Engineer: The target is a bacterial four helix bundle protein: MNDPIFDHDRLDVYRLSIEYVSAAFEISKTLSGLHRHARDQWLRAAQSIPLNIAEGNGKRSVKDRARFFDIARGSAFECAAIQDVLVVSGGLDIETSRDMKLKLK

The starting minibinder is: SPNEVEIDEDKGTLTAIVNGLKVRFKYEDGKFYYFDPETGEWVEVDLEEEIDDDMPLGPNGRFILELFVLMWRDPESRKKFIEFVKNWVKSQ

Predicted starting complex, target first:
């Protein structure tokens, strides 16, 4: 790992994305049965966030880094959208969804 | 085949293509159905059970069907479902 690639702000974003994934997994323990497939898509999108942040942090090219950070941002938007449909469909409490969205920047 | 979704809210029908796999769903007379292309038949969805992994829909189709079943009956959640699915399919 190249230490100059990991500045303090990028480490904070990565650690927040890991905290989001951890929270999504904990909440997902209550999502079975009629919400099982939405759960699976939510977890897939959530895990994509830190993976693409890490991939971008490993690139030397500004253009390549920006591409992976854009993918991570898109995954965060997808997570927020899935949370909205989970709230509307009764799979996620709205207060819990609001708290988790604060982690998504 | 490009990703696409067509929804007819008045007829209660949805057709989607996601990454080359086509799915067709409908809501008719209070019941939900998916189209099975192998048999050529519409198959009624049991609302008391989760969407089964052995339905011939693929993971994306099962996800869309699950949301369709959960959100279509209520007009306000239906609008949110339509908006979500259109954006989600395009982004895949």
């Amino acid at each position: 790992m190249n230490d100059p690639i990991f500045d303090h702000d990028r480490l904070d974003v990565y650690r927040l994305s890991i905290e989001y994934v951890s929270a999504a997994f904990e909440i997902s323990k209550t999502l079975s049965g009629l919400h099982r497939h939405a759960r699976d898509q939510w977890l897939r999108a959530a895990q994509s966030i830190p993976l693409n942040i890490a991939e971008g942090n490993g690139k030397r090219s500004v253009k390549d880094r920006a591409r992976f950070f854009d993918i991570a941002r898109g995954s965060a938007f997808e997570c927020a959208a899935i949370q909205d449909v989970l709230v509307v469909s009764g799979g996620l409490d709205i207060e819990t969804s609001r708290d988790m969205k604060l982690k998504l920047k | 085949s490009p990703n696409e979704v067509e929804i007819d809210e008045d007829k209660g029908t949805l057709t989607a293509i996601v990454n080359g796999l086509k799915v067709r769903f409908k809501y008719e007379d209070g019941k939900f159905y998916y189209f099975d292309p192998e048999t050529g038949e519409w198959v009624e969805v049991d609302l008391e059970e989760e969407i089964d992994d052995d339905m011939p829909l693929g993971p994306n189709g099962r996800f869309i069907l699950e949301l369709f079943v959960l959100m279509w009956r209520d007009p306000e959640s239906r609008k949110k479902f339509i908006e979500f699915v259109k954006n989600w399919v395009k982004s895949q």

Analyst: All structures and binding outcomes here are computed predictions, with no experiment behind them.

Engineer: How do the binder mutations M71->F and F84->R alter recognition of the target?

Analyst: Predicted recognition worsens sharply. M71 in binder helix 1 rests on target V85 and V88, and F84 in helix 2 covers target A81, I82 and V85. The variant cannot be placed reliably. A charge on that nonpolar patch is a plausible cause, though the bulkier residue at 71 may contribute.

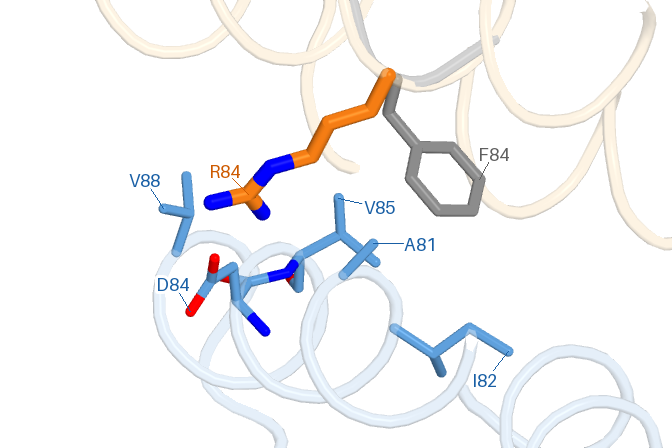
F84->R is overlaid on the earlier pose, with the old side chain gray, the new one orange, and target residues including A81, I82 and V85 blue. The close-ups each come from a single predicted structure, whose polar contacts are dashed; a bond that most other predictions lack is treated as absent in the text.

Engineer: Is D53->E with M71->A better, worse or the same as the start?

Analyst: Far worse, by prediction. The binder's loop residue D53 originally forms a salt bridge with target R36. Glutamate keeps the charge but reaches farther, while alanine removes most of the side chain lying against target V85 and V88. Lost packing seems likely, but no dependable complex emerges to show it.

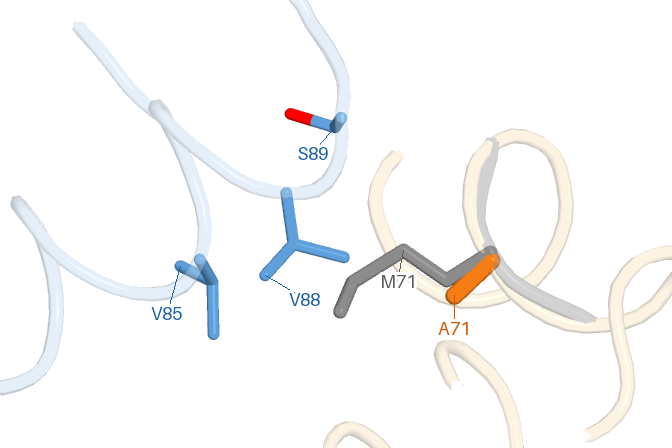
M71->A is superimposed on the earlier pose beside target V85, V88 and S89.

Engineer: State whether D53->H with S77->L is favourable for binding.

Analyst: Unfavourable in the model, with the binder's position uncertain. Histidine gives up the negative charge that pairs with target R36. S77, in binder helix 2, only grazes target V88, and whatever a larger leucine offers there apparently does not compensate.

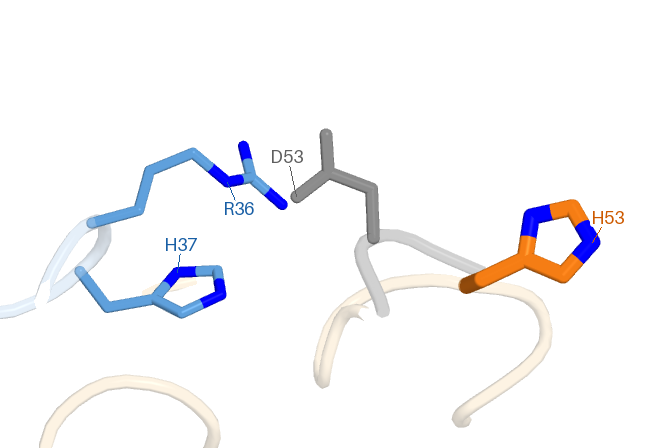
D53->H is laid onto the earlier pose near target R36 and H37.

Engineer: What do F63->S and E66->D do to recognition?

Analyst: It is predicted to become much worse. In binder helix 1, F63 lies against target H37, A38 and Q41, while E66 hydrogen-bonds to the backbone of target R36, H37 and A38. The new contacts are unresolved, but serine lacks the ring and aspartate may fall short of that backbone.

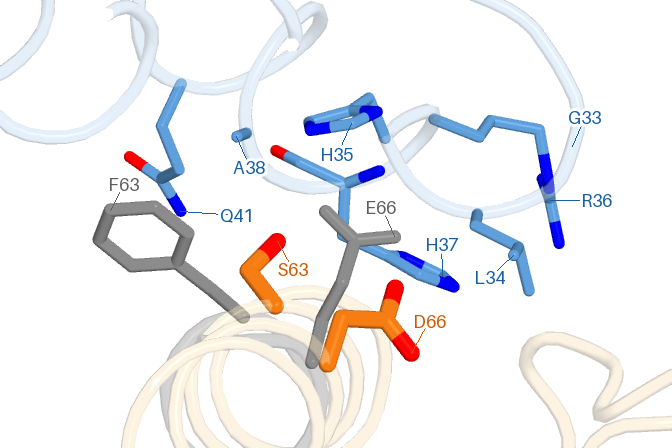
F63->S and E66->D are overlaid on the earlier pose with target G33 through A38 and Q41.

Engineer: How does D53->S with W88->Y compare with the start?

Analyst: Its computed binding is worse. Serine cannot keep the salt bridge to target R36, and tyrosine replaces a helix 2 tryptophan that both touches and hydrogen-bonds to target E78. No trustworthy arrangement is found, and this trial alone cannot separate the two mutations.

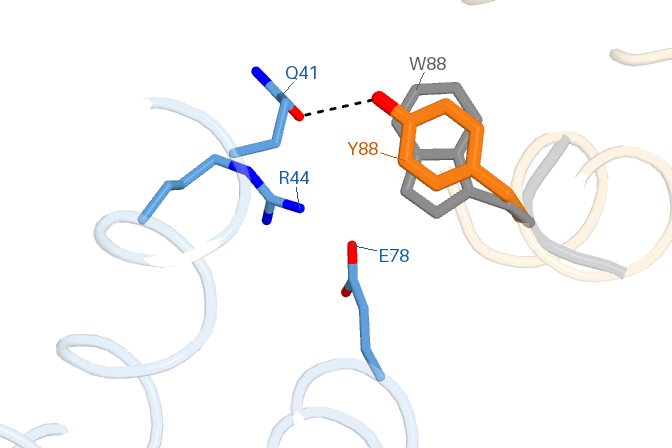
W88->Y is shown with target Q41, R44 and E78.

Engineer: Are L70->Q and M71->K together favourable or unfavourable?

Analyst: Strongly unfavourable, the predictions say. L70 in binder helix 1 nestles among target L34, H35 and S89, next to where M71 meets target V85 and V88. The variant has no well-defined binding mode. Polar and charged groups here would probably have to shed water without finding good partners.

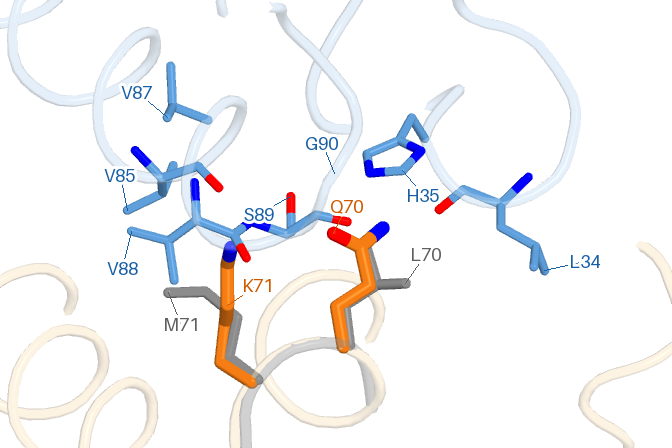
L70->Q and M71->K are set on the earlier pose beside target L34, H35, V85, V88 and S89.

Engineer: How does W88->Y alone affect recognition?

Analyst: Predicted recognition is about unchanged, so the start remains the best design so far. Tyrosine trades the contact with target E78 for a hydrogen bond to target Q41, and binder F63 gains contact with target I82. This suggests that the earlier loss with D53->S came from the serine, or from the combination.

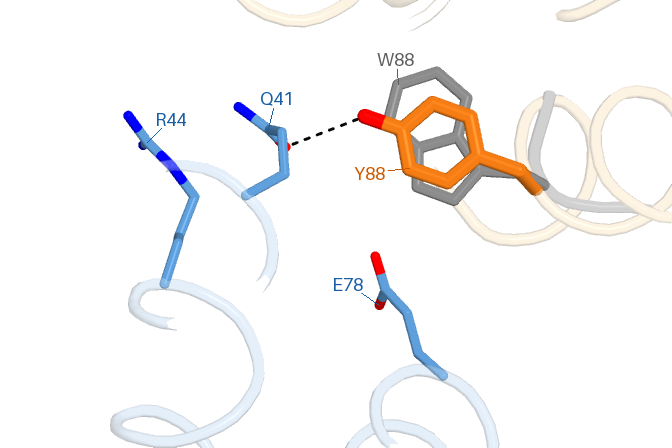
W88->Y appears beside target Q41, R44 and E78.

Engineer: Is R62->L better, worse or the same for binding?

Analyst: Better in the model, and it becomes the best design so far. Both side chains, in binder helix 1, lean on target H37. Elsewhere, binder F63 now reaches target I82, and binder W88 reaches target Q41. Leucine may suit the histidine ring because it offers a nonpolar surface without bringing positive charge near target R36.

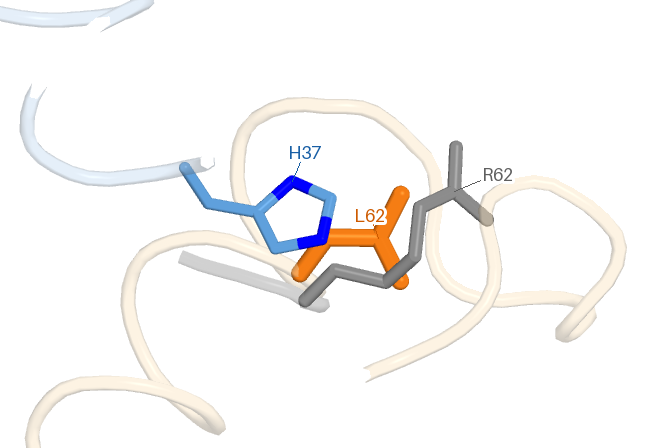
R62->L is shown against target H37.

Engineer: On that design, state whether L62->H with L70->I is favourable.

Analyst: It is predicted to be highly unfavourable, with no reliable placement. Histidine puts a more polar group against target H37. Isoleucine stays nonpolar, but branches closer to the backbone, which may spoil the fit among target L34, H35 and S89. Either mutation could be responsible.

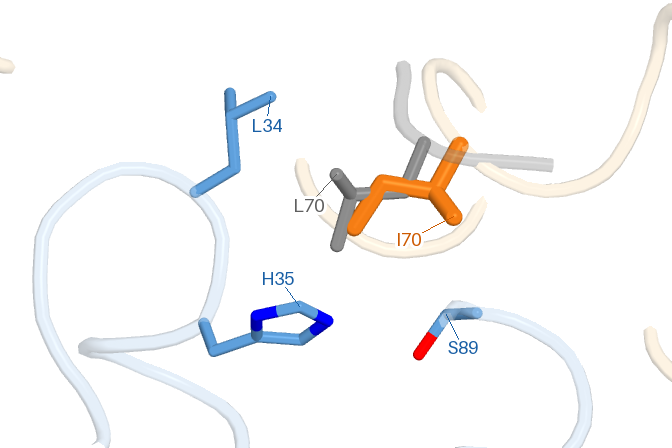
L70->I is shown among target L34, H35 and S89.

Engineer: How do E66->F and S77->K change recognition?

Analyst: Modelled recognition improves, and both are carried forward. Binder F66 gives up glutamate's hydrogen bonds to the target backbone and lies against target L34, R36 and H37. Binder K77 makes fuller contact with target V88 than serine does.

The binder's loop contacts also shift. L47 meets target L34, and D52 forms a salt bridge with target R36 and a hydrogen bond with target H37, while E50 lets go of target G33 and its salt bridge to R36. Added packing plausibly outweighs the lost bonds, but neither mutation can take sole credit.

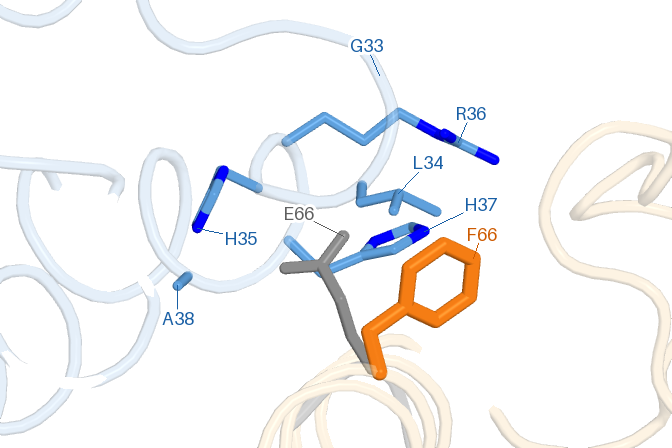
E66->F is shown with target G33 through A38.

Engineer: Is D52->S with Q92->H better or worse than the best design so far?

Analyst: Far worse, as computed. Serine removes the loop charge that pairs with target R36 and may lose the hydrogen bond to target H37. Histidine replaces the binder's terminal glutamine, which hydrogen-bonds to target E78. These polar links may matter, though the new complex is too uncertain to say which.

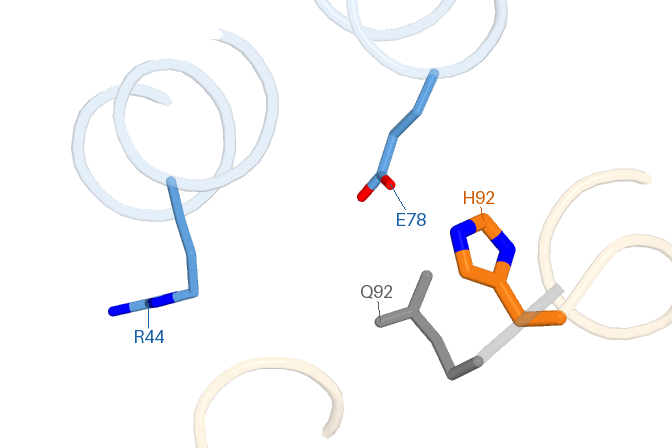
Q92->H is shown near target R44 and E78.

Engineer: Is L67->P with K77->M favourable or unfavourable?

Analyst: Very unfavourable for predicted binding. Binder L67 sits on target V85, and binder K77 on target V88. The variant's contacts cannot be established. Proline lacks the backbone hydrogen that a helix relies on, so distortion of helix 1 is a reasonable suspicion, although the methionine is not tested separately.

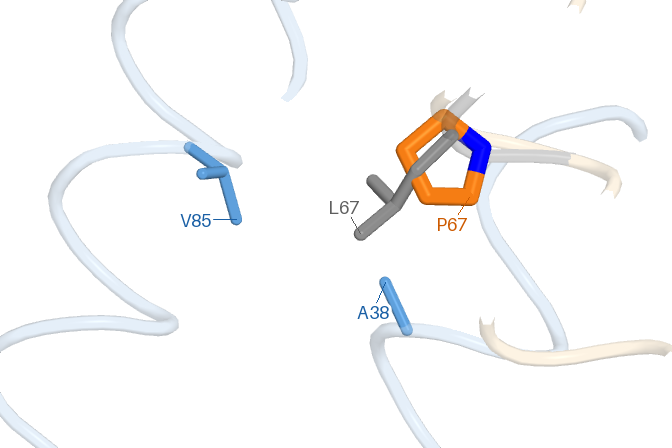
L67->P is superimposed on the earlier pose near target A38 and V85.

Engineer: What happens to recognition with M71->L and K80->I?

Analyst: It is predicted to improve, making this the best design so far. Binder L71 keeps target V85 and V88 and adds S89. In helix 2, I80 touches target V88 as the lysine does, and binder K77 gains a hydrogen bond to that valine's backbone. Branched nonpolar side chains may fit these valines more snugly than long flexible ones, but the gain belongs to the pair.

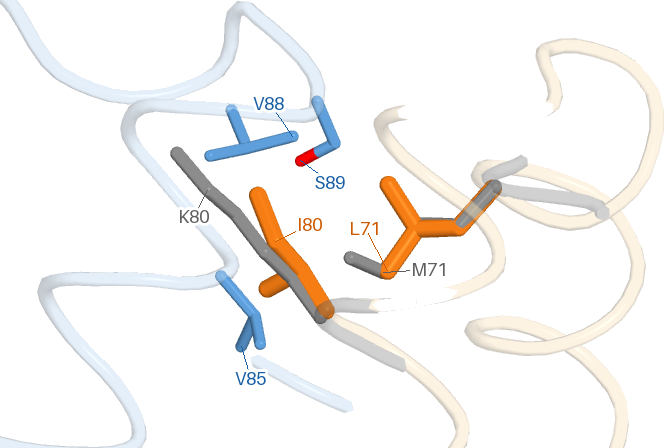
M71->L and K80->I are shown with target V85, V88 and S89.

Engineer: Does S1->E leave binding better, worse or the same?

Analyst: Worse, according to the prediction, so serine stays. Neither residue makes a lasting contact with the target from this loop at the binder's N terminus, and the contacts do not explain the result.

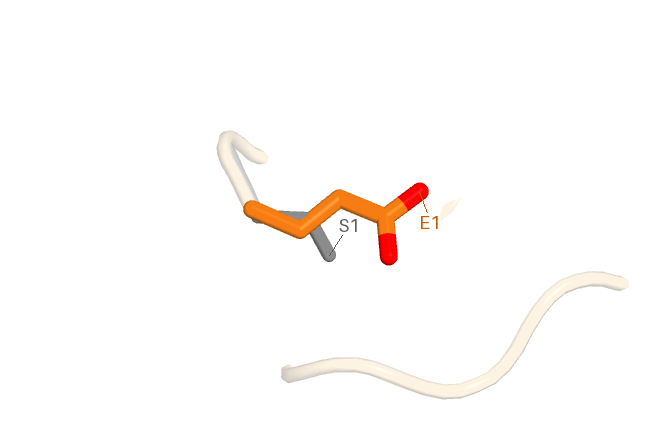
S1->E is shown with no target residue close enough to draw.

Engineer: State whether I80->Q with F84->W is favourable.

Analyst: It is expected to be markedly unfavourable, and no convincing complex is modelled. Glutamine brings a polar group to target V88, while tryptophan may be too large for the place phenylalanine occupies over target A81, I82 and V85. Their separate effects are unknown.

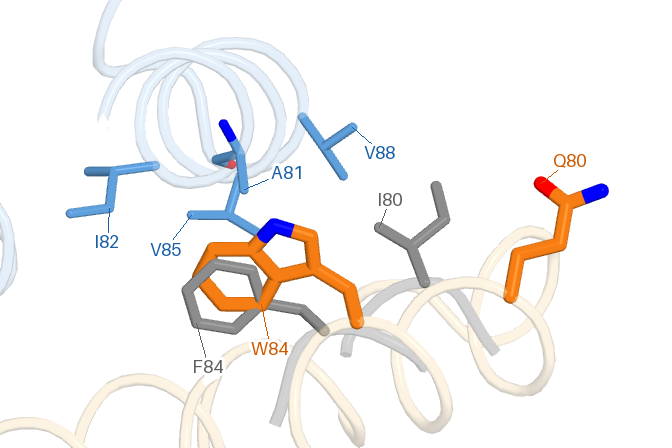
I80->Q and F84->W are overlaid on the earlier pose with target A81, I82, V85 and V88.

Engineer: How do L47->P and W88->L alter recognition?

Analyst: Predicted recognition falls steeply, leaving the binder's placement in doubt. Binder L47 touches target L34, and proline could reshape its loop. Binder W88 lies against target Q41 and E78 and hydrogen-bonds to the latter, whereas leucine has neither a broad ring nor a side-chain donor. Both changes could contribute.

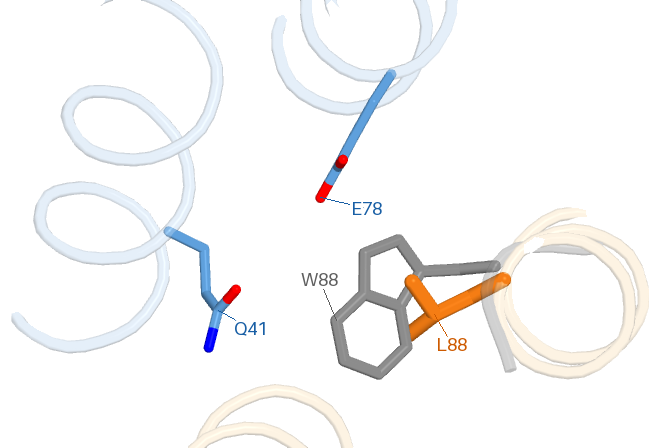
W88->L is shown beside target Q41 and E78.

Engineer: Which design is best overall?

Analyst: The one carrying R62->L, E66->F, M71->L, S77->K and K80->I. It ranks far above the start in predicted binding, and its interface is modelled with confidence.

Its sequence is: SPNEVEIDEDKGTLTAIVNGLKVRFKYEDGKFYYFDPETGEWVEVDLEEEIDDDMPLGPNGLFILFLFVLLWRDPEKRKIFIEFVKNWVKSQ

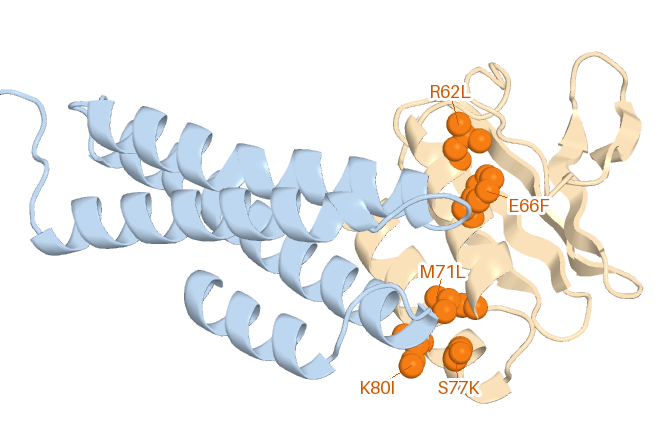
The whole final complex shows the target in pale blue and the binder in pale orange, with side chains that differ from the start as orange spheres.

Engineer: What does this target want from a binder?

Analyst: The predictions favour a largely nonpolar face built from two helices. Around target L34 to Q41, they favour leucines at binder positions 62 and 70 and phenylalanines at 63 and 66, supported by loop residue L47. Over target A81 to S89, they favour binder L67, L71, I80 and F84, with K77 reaching the backbone of target V88. Binder position 88 suits an aromatic side chain that can hydrogen-bond to target E78 or Q41: tryptophan, or about equally tyrosine in the starting design.

The predictions disfavour variants that put polar or charged residues at binder positions 70, 71 or 84, shrink 63 or 71 drastically, enlarge 84, or introduce proline at the interface. Variants that remove a loop acid paired with target R36 also fare worse, although that salt bridge is not among the final design's contacts. Most of these warnings come from paired mutations, so they are less certain for any single position.